Mutating an antibody Fv against the chaperone NapD

The target is the chaperone NapD from Thalassotalea, possibly a single domain of it: MNNVEYHVASFVAHVMPEDIDELSELINLQQGGQVHAVSEDGKIVFTIEASSHKAVDHLIAPIQIHKKVMSLSPVYHQYLNEQQAS

The starting design is an antibody Fv: VH: EVQLQQSGAELVKPGASVKLSCKASGYTLTSGVIYWVKQRPGQGPEWIGEIVAKFDLEKFNEKFKSKATLTVDKSSSTAYIQLSSLTSEDSAVYYCSSGPLKNLGGGRFEYWGQGTTLTVSS VL: DVVMTQTPKFLLVSAGDRVTITCKASQSVDDFLAWYQQKPGQSPKLLIYYADKRFTGVPDRFTGSGYGTDFTFTISAVQAEDLAVYFCQQSLDYPYTFGGGTKLEIK

In silico complex, binder last:
Amino acid sequence: MNNVEYHVASFVAHVMPEDIDELSELINLQQGGQVHAVSEDGKIVFTIEASSHKAVDHLIAPIQIHKKVMSLSPVYHQYLNEQQAS
Amino acid sequence: EVQLQQSGAELVKPGASVKLSCKASGYTLTSGVIYWVKQRPGQGPEWIGEIVAKFDLEKFNEKFKSKATLTVDKSSSTAYIQLSSLTSEDSAVYYCSSGPLKNLGGGRFEYWGQGTTLTVSS
Amino acid sequence: DVVMTQTPKFLLVSAGDRVTITCKASQSVDDFLAWYQQKPGQSPKLLIYYADKRFTGVPDRFTGSGYGTDFTFTISAVQAEDLAVYFCQQSLDYPYTFGGGTKLEIK
């Protein structure tokens, strides 16, 4: 009856260079959040792994609304179902 | 151990404002989330909102956005909720609760204060 | 808002009985579901989070299960001290919402 999905979504956040560490910490605190790369001009590349589209949206919300985040751009969103879920 | 000590019961008149406090011990306010919850007799709790002091983030239930103001004083390890334009519908027990910094609390109300009873009566 | 509907609203049981409480969400909350115990005159206490994980210090007799919209909370052998109201709560959608509660009384 329950359909368990596994989602991976990628994002690029743009912050001021001096805010990279703070926003990277915020992202890494999210369950399933992981920073993969940062650039010197303030780009943070990260992924969110979660159980549904809604769960991804919930986990990125605090990053989206953070006053130091100038932009947040999705890159791609991929998912698959677990075999034991129906 | 995390302990949350809330201010004493309040009896106030309609139209007034009140400020309730929640003092944390064994816990640094920047190491987690503080939630505020309203509970009327015979009803389930209602989430009012939350504050994540480390990142200056707050979120409100839209139902309470114009009613409640959330603040923290990091130096005294105390969180506050101010309730304005009080009516009898605001009579309830108000709880503060703490959650972990991981996942910005994740809606996990791990430790609870003892609650503050607010009675709004003419 | 996600509506959390608990059944039953009231249980009267004997010590040692197995208790089952259900919680239905109006839309999927994945496994973002918690259970709380509130004894008379006390604040709530967290028992179960993420549908099936026991919080620190919670006895084995308390278990949870479910995913999506249908969740179950079980007390395997009720003790007199378990007299309380039990609430479910979802944390996938804002606003976070609680069930209306299930009052458990012991004969």

Residues are numbered sequentially along each chain, not by an antibody scheme. Binder residues are marked VH or VL. All structures, and all gains, losses and ties reported here, are computational estimates rather than measurements.

The Fv spans two helical stretches of the target. On the first, VH F55 packs against target E22, L26 and L29, VH K54 forms a salt bridge with target E25, and CDR-H3 gathers around target L29 and the adjoining loop. On the second, CDR-L3 meets target K54, A55 and H58, while VL D30 hydrogen-bonds to target S51 and S52 nearby. Each trial is made from, and compared with, the best design so far, called the reference.

Trial 1. Against the reference, VH F55Y with VL Y50R is predicted to be far worse. In CDR-H2, VH Y55 keeps the phenylalanine's packing and adds a hydrogen bond to target E25. In CDR-L2, VL R50 hydrogen-bonds to target Q31, which the tyrosine only grazed. The VL S28 backbone loses its bond to target K54, but the contacts hardly explain so large a decline.

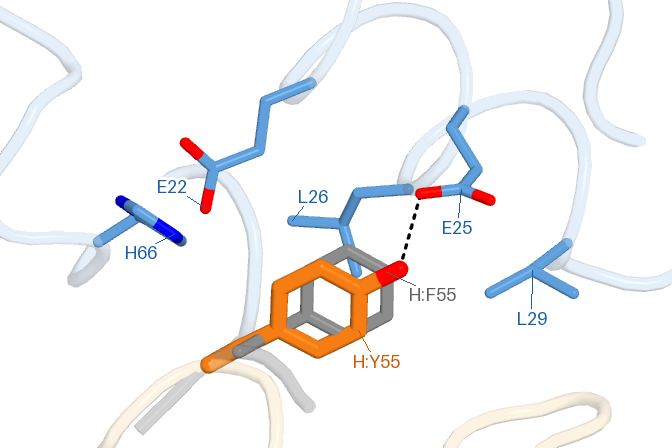
VH F55Y near target E22, E25, L26, L29 and H66, with the old side chain gray, the new one orange and the target's residues blue. Here and below, any dashes link polar atoms that lie close in one sampled model; the discussion ignores those that don't recur across predictions.

Trial 2. According to the prediction, the VL D30N variant binds far worse than the reference. The CDR-L1 aspartate hydrogen-bonds to target S51 and S52, whereas the asparagine variant has no reliable pose. The side chains are similar in shape, so the serine hydroxyls probably favor a charged acceptor.

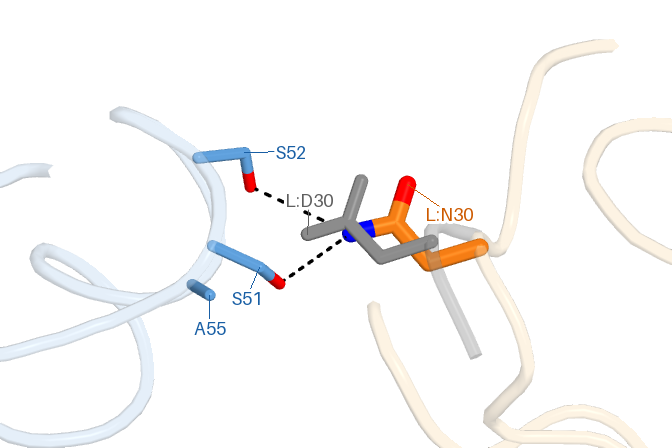
VL D30N near target S51, S52 and A55.

Trial 3. VH L101F with VH K102P is expected to weaken binding. Both CDR-H3 positions originally pack against target L29. The phenylalanine still does, but the proline makes only glancing contact, and VH N103 loses its hold on target L29 and Q31. New contacts from VH L57 to target P62 and VL S91 to target H58 apparently fail to compensate. Proline may bend the loop unfavorably, although its effect is not isolated.

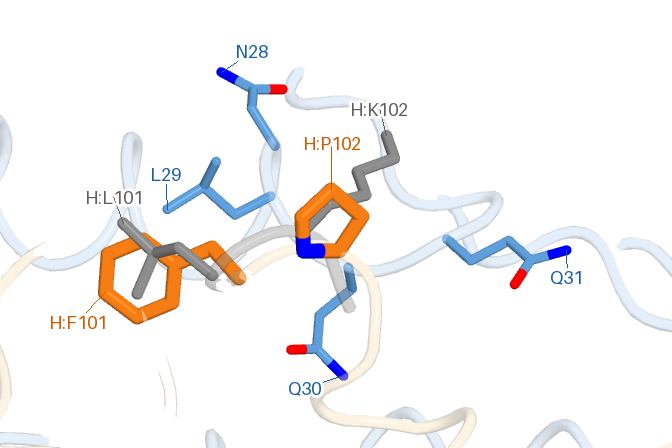
VH L101F and K102P near target N28, L29, Q30 and Q31.

Trial 4. VH N103Y with VL Y96P compares very poorly with the reference in the prediction. VH N103 hydrogen-bonds to the backbone of target L29 and Q31, and VL Y96 packs against target H58. The variant cannot be placed with confidence. A bulky ring may crowd the first site, or proline may remove support from the second.

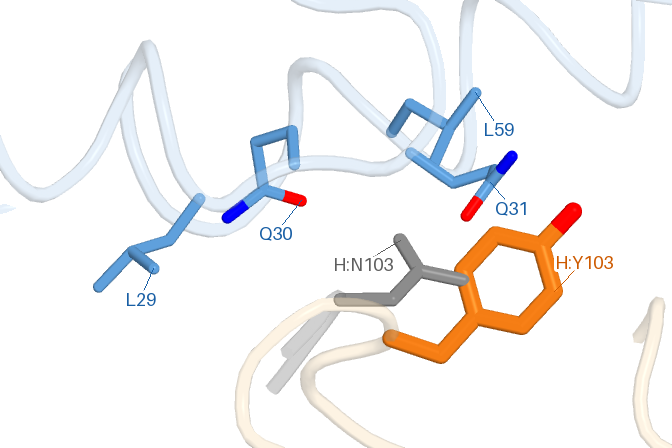
VH N103Y near target L29, Q30, Q31 and L59.

Trial 5. The variant with VH L57E and VL Y96H is predicted to bind much less well than the reference. The original residues pack against target H66 and H58, respectively, and the variant's pose is uncertain. Both replacements are more polar, which may suit these packing sites poorly.

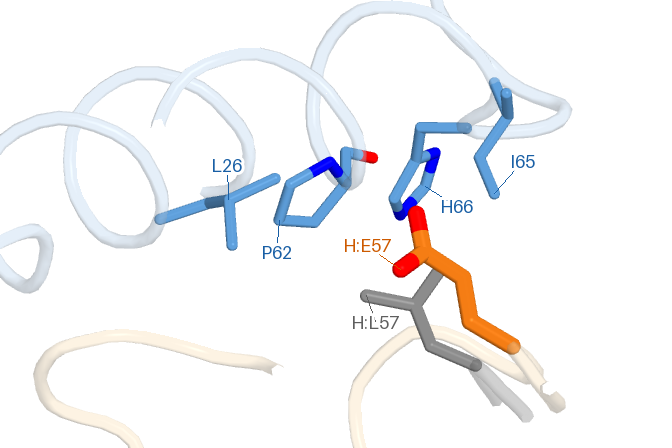
VH L57E near target L26, P62, I65 and H66.

Trial 6. VL Y50F with VL L92Y is expected to weaken binding greatly. VL Y50 only brushes target Q31, whereas VL L92 lies against target K54 and A55 and bonds to H58 through its backbone. No dependable pose emerges. Crowding by tyrosine at this close-fitting CDR-L3 position is a plausible cause.

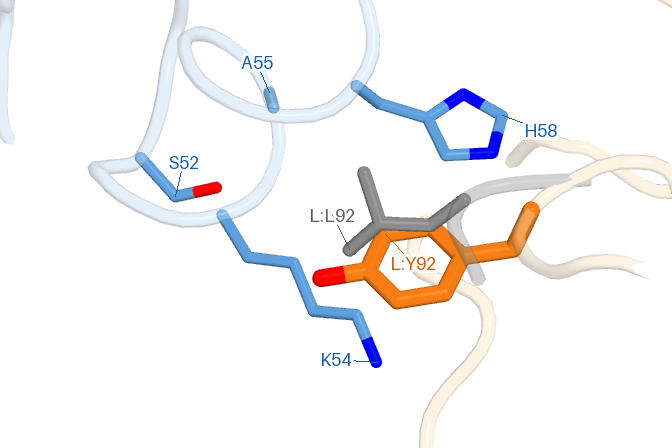
VL L92Y near target S52, K54, A55 and H58.

Trial 7. VH K54R with VH L101A is computed to be about equivalent to the reference, which is retained. Arginine preserves the salt bridge to target E25 and adds packing against it, while alanine gives up most of the leucine's contact with target L29. Either both mutations are tolerated or their effects offset each other.

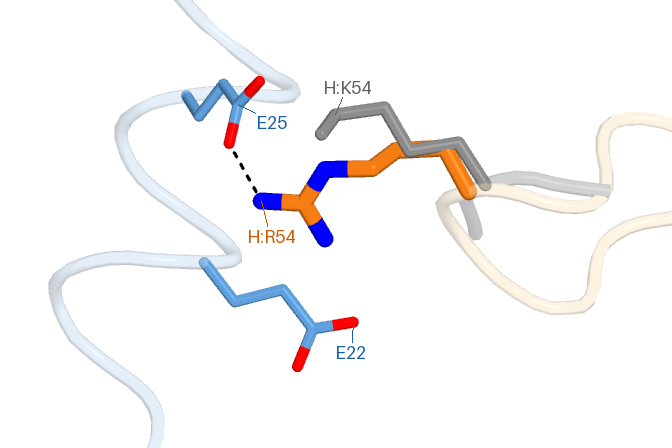
VH K54R near target E22 and E25.

Trial 8. According to the prediction, the VH K54N variant binds far worse than the reference. Asparagine is short and neutral, so it cannot reproduce the salt bridge to target E25, and the pose becomes uncertain. Together with trial 7, this suggests that the position needs a long, positively charged side chain.

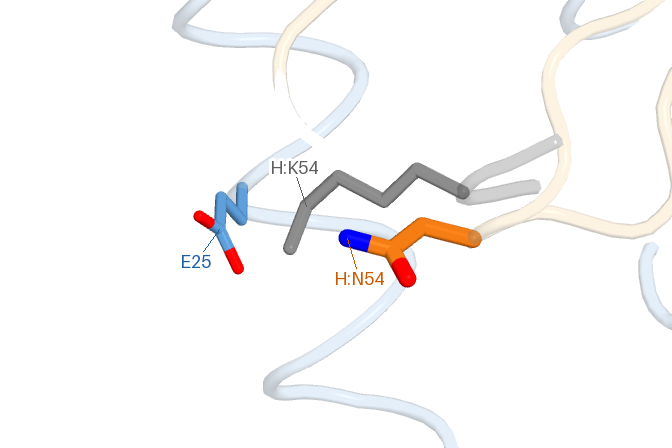
VH K54N near target E25.

Trial 9. VH A53P with VH N103D is expected to improve binding, and the variant becomes the reference. Neither alanine nor proline at VH 53 touches the target steadily. VH D103 keeps the asparagine's hydrogen bonds to target L29 and Q31 and its packing against Q31. These contacts do not explain the gain, which could reflect a stiffer CDR-H2 or the added charge.

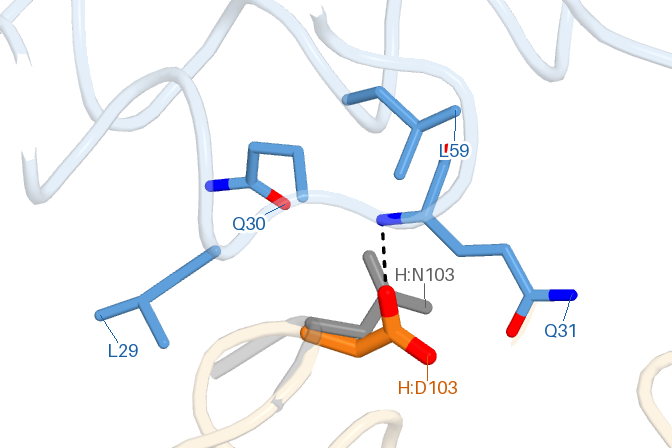
VH N103D near target L29, Q30, Q31 and L59.

Trial 10. Against the new reference, VH G99A is predicted to be better, and it is carried forward. Neither residue makes steady target contact, yet the interface shifts. VH L104 leaves target L26 and P62 to pack against L29 and form a backbone hydrogen bond with it. VH L57 gains contact with target L26, and VH D103 loses its bond to the backbone of target Q31. Alanine restricts the backbone more than glycine does and probably reshapes CDR-H3 from its base.

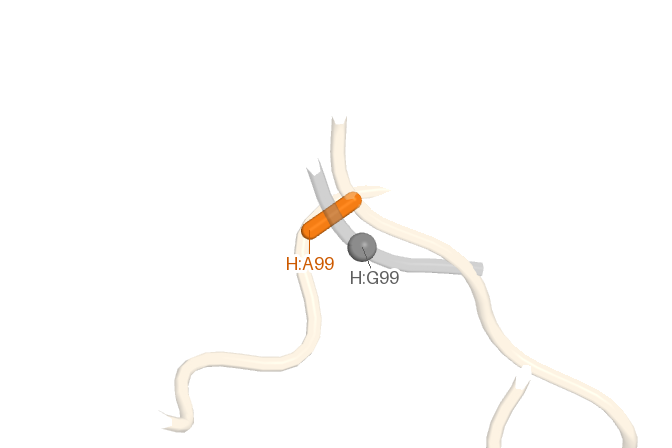
VH G99A, with no target residue close enough to be drawn.

Trial 11. The variant with VH D103S and VL L92Y is modelled as binding far worse than the reference. VH D103 contacts target L29 and Q31, and VL L92 contacts target K54, A55 and H58, but the variant has no trustworthy pose. VL L92Y also accompanied the decline in trial 6, which casts suspicion on it without clearing the serine.

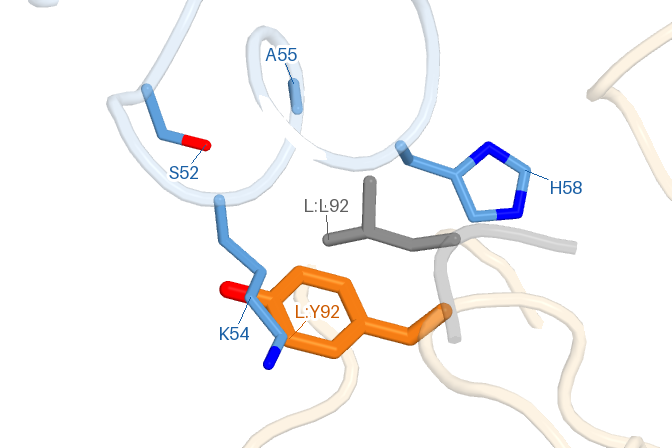
VL L92Y near target S52, K54, A55 and H58.

Trial 12. VH D56M with VH L57R is expected to weaken binding sharply. In the reference, VH D56 forms a salt bridge with target K67, and VH L57 packs against target L26, I65 and H66. The variant's placement is unresolved. It removes the lysine's partner and puts a positive charge by a largely nonpolar patch, and either change could be costly.

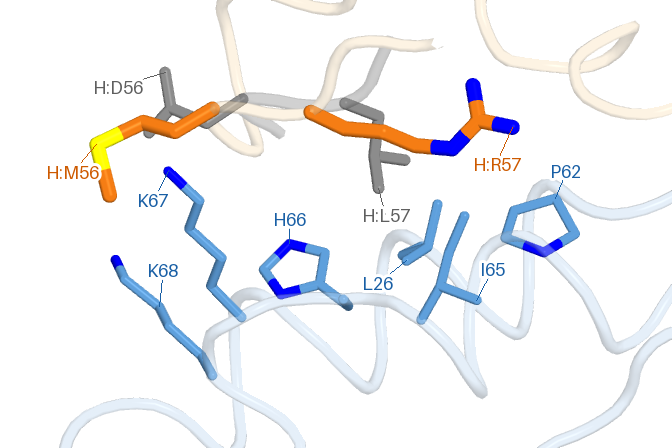
VH D56M and L57R near target L26, P62, I65, H66, K67 and K68.

Trial 13. VH F55H with VL D30N falls far below the reference in the prediction. VH F55 covers target E22, E25, L26 and L29, and VL D30 binds the target's serine pair. The variant has no well-defined pose. Histidine offers less nonpolar surface, but VL D30N was damaging alone and could account for the result.

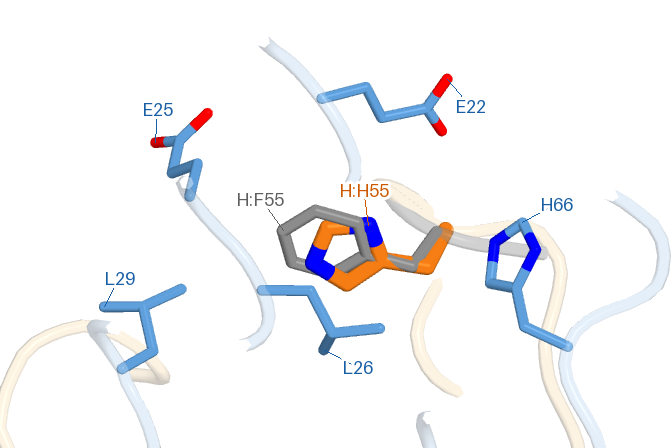
VH F55H near target E22, E25, L26, L29 and H66, with the variant laid onto the earlier design's pose.

Trial 14. According to the prediction, the variant with VH L101A and VL D30H binds far worse than the reference. The original residues contact target L29 and target S51 and S52, respectively, and the new contacts cannot be read reliably. Because VH L101A appeared in the neutral trial 7, loss of the aspartate is the likelier cause.

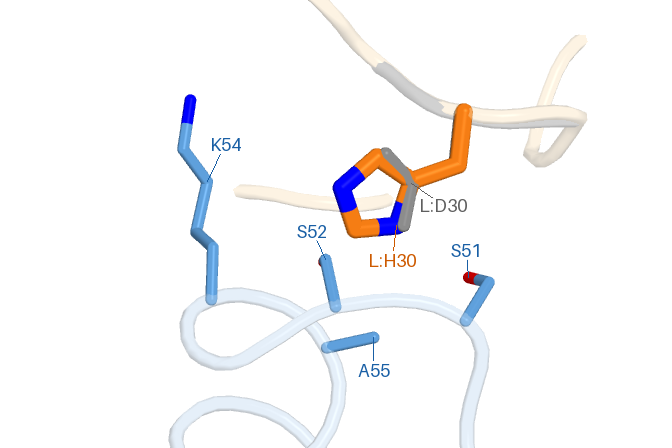
VL D30H near target S51, S52, K54 and A55, with the variant laid onto the earlier design's pose.

Trial 15. VH V52I with VL Y50I is expected to improve binding, and both mutations enter the reference. VH 52 makes no steady target contact before or after. VL Y50 had come to pack against target Q31 and hydrogen-bond to it, and isoleucine does neither. Contacts from VH L57 to target I65 and VL S28 to target K54 also disappear, as does the packing of VL D93 on that lysine. These losses do not explain the gain, which may arise from packing within the Fv.

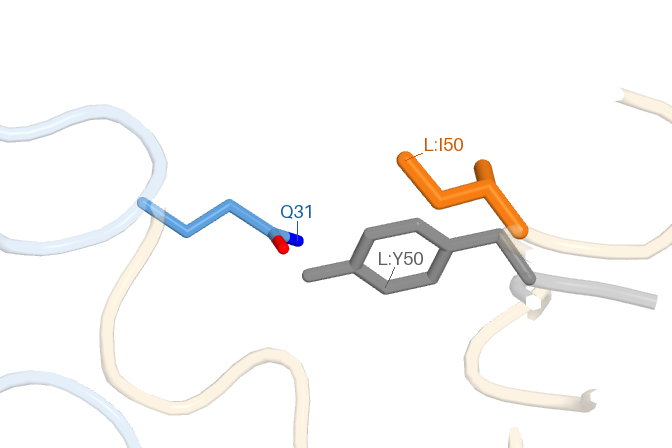
VL Y50I near target Q31.

Trial 16. Compared with the reference, VH L57Y with VL F32L is predicted to be far worse. VH L57 packs against target L26 and H66, and VL F32 against target A55. The variant yields no convincing pose. Tyrosine may be too large for the first site, or leucine too small for the second.

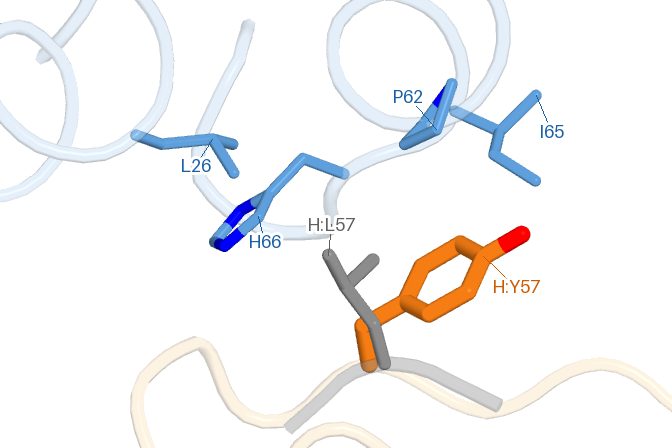
VH L57Y near target L26, P62, I65 and H66.

The best design is that of trial 15, which carries VH V52I, A53P, G99A and N103D with VL Y50I. It has a confidently modelled interface and is predicted to bind far better than the start.

Final design: VH: EVQLQQSGAELVKPGASVKLSCKASGYTLTSGVIYWVKQRPGQGPEWIGEIIPKFDLEKFNEKFKSKATLTVDKSSSTAYIQLSSLTSEDSAVYYCSSAPLKDLGGGRFEYWGQGTTLTVSS VL: DVVMTQTPKFLLVSAGDRVTITCKASQSVDDFLAWYQQKPGQSPKLLIYIADKRFTGVPDRFTGSGYGTDFTFTISAVQAEDLAVYFCQQSLDYPYTFGGGTKLEIK

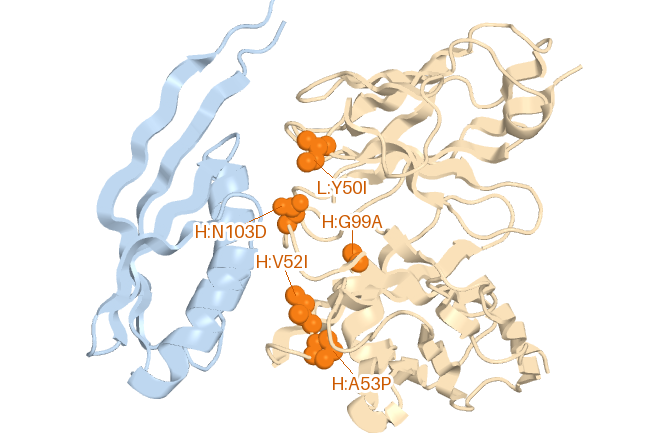
The whole final complex, with the target pale blue, the binder pale orange and the side chains that differ from the start as orange spheres.

The predictions most clearly favor two charged residues: lysine, or probably arginine, at VH 54 opposite target E25, and aspartate at VL 30 opposite target S51 and S52. Asparagine should be avoided at both. The final interface also pairs VH D56 with target K67 and VL D93 with target K54.

Around target L26 and L29, the favored design places nonpolar side chains at VH F55, L57, L101 and L104, with compact VH D103 allowing backbone pairing with the target. Target K54, A55 and H58 are covered by VL L92 and the aromatic VL F32, Y94 and Y96. Paired mutations argue, less firmly, against polar rings at VH 55, charged or aromatic residues at VH 57, proline at VH 102, tyrosine at VH 103 or VL 92, and replacement of VL Y96. The predictions favor preserving these contacts while adjusting the residues that shape the loops, as VH G99A illustrates.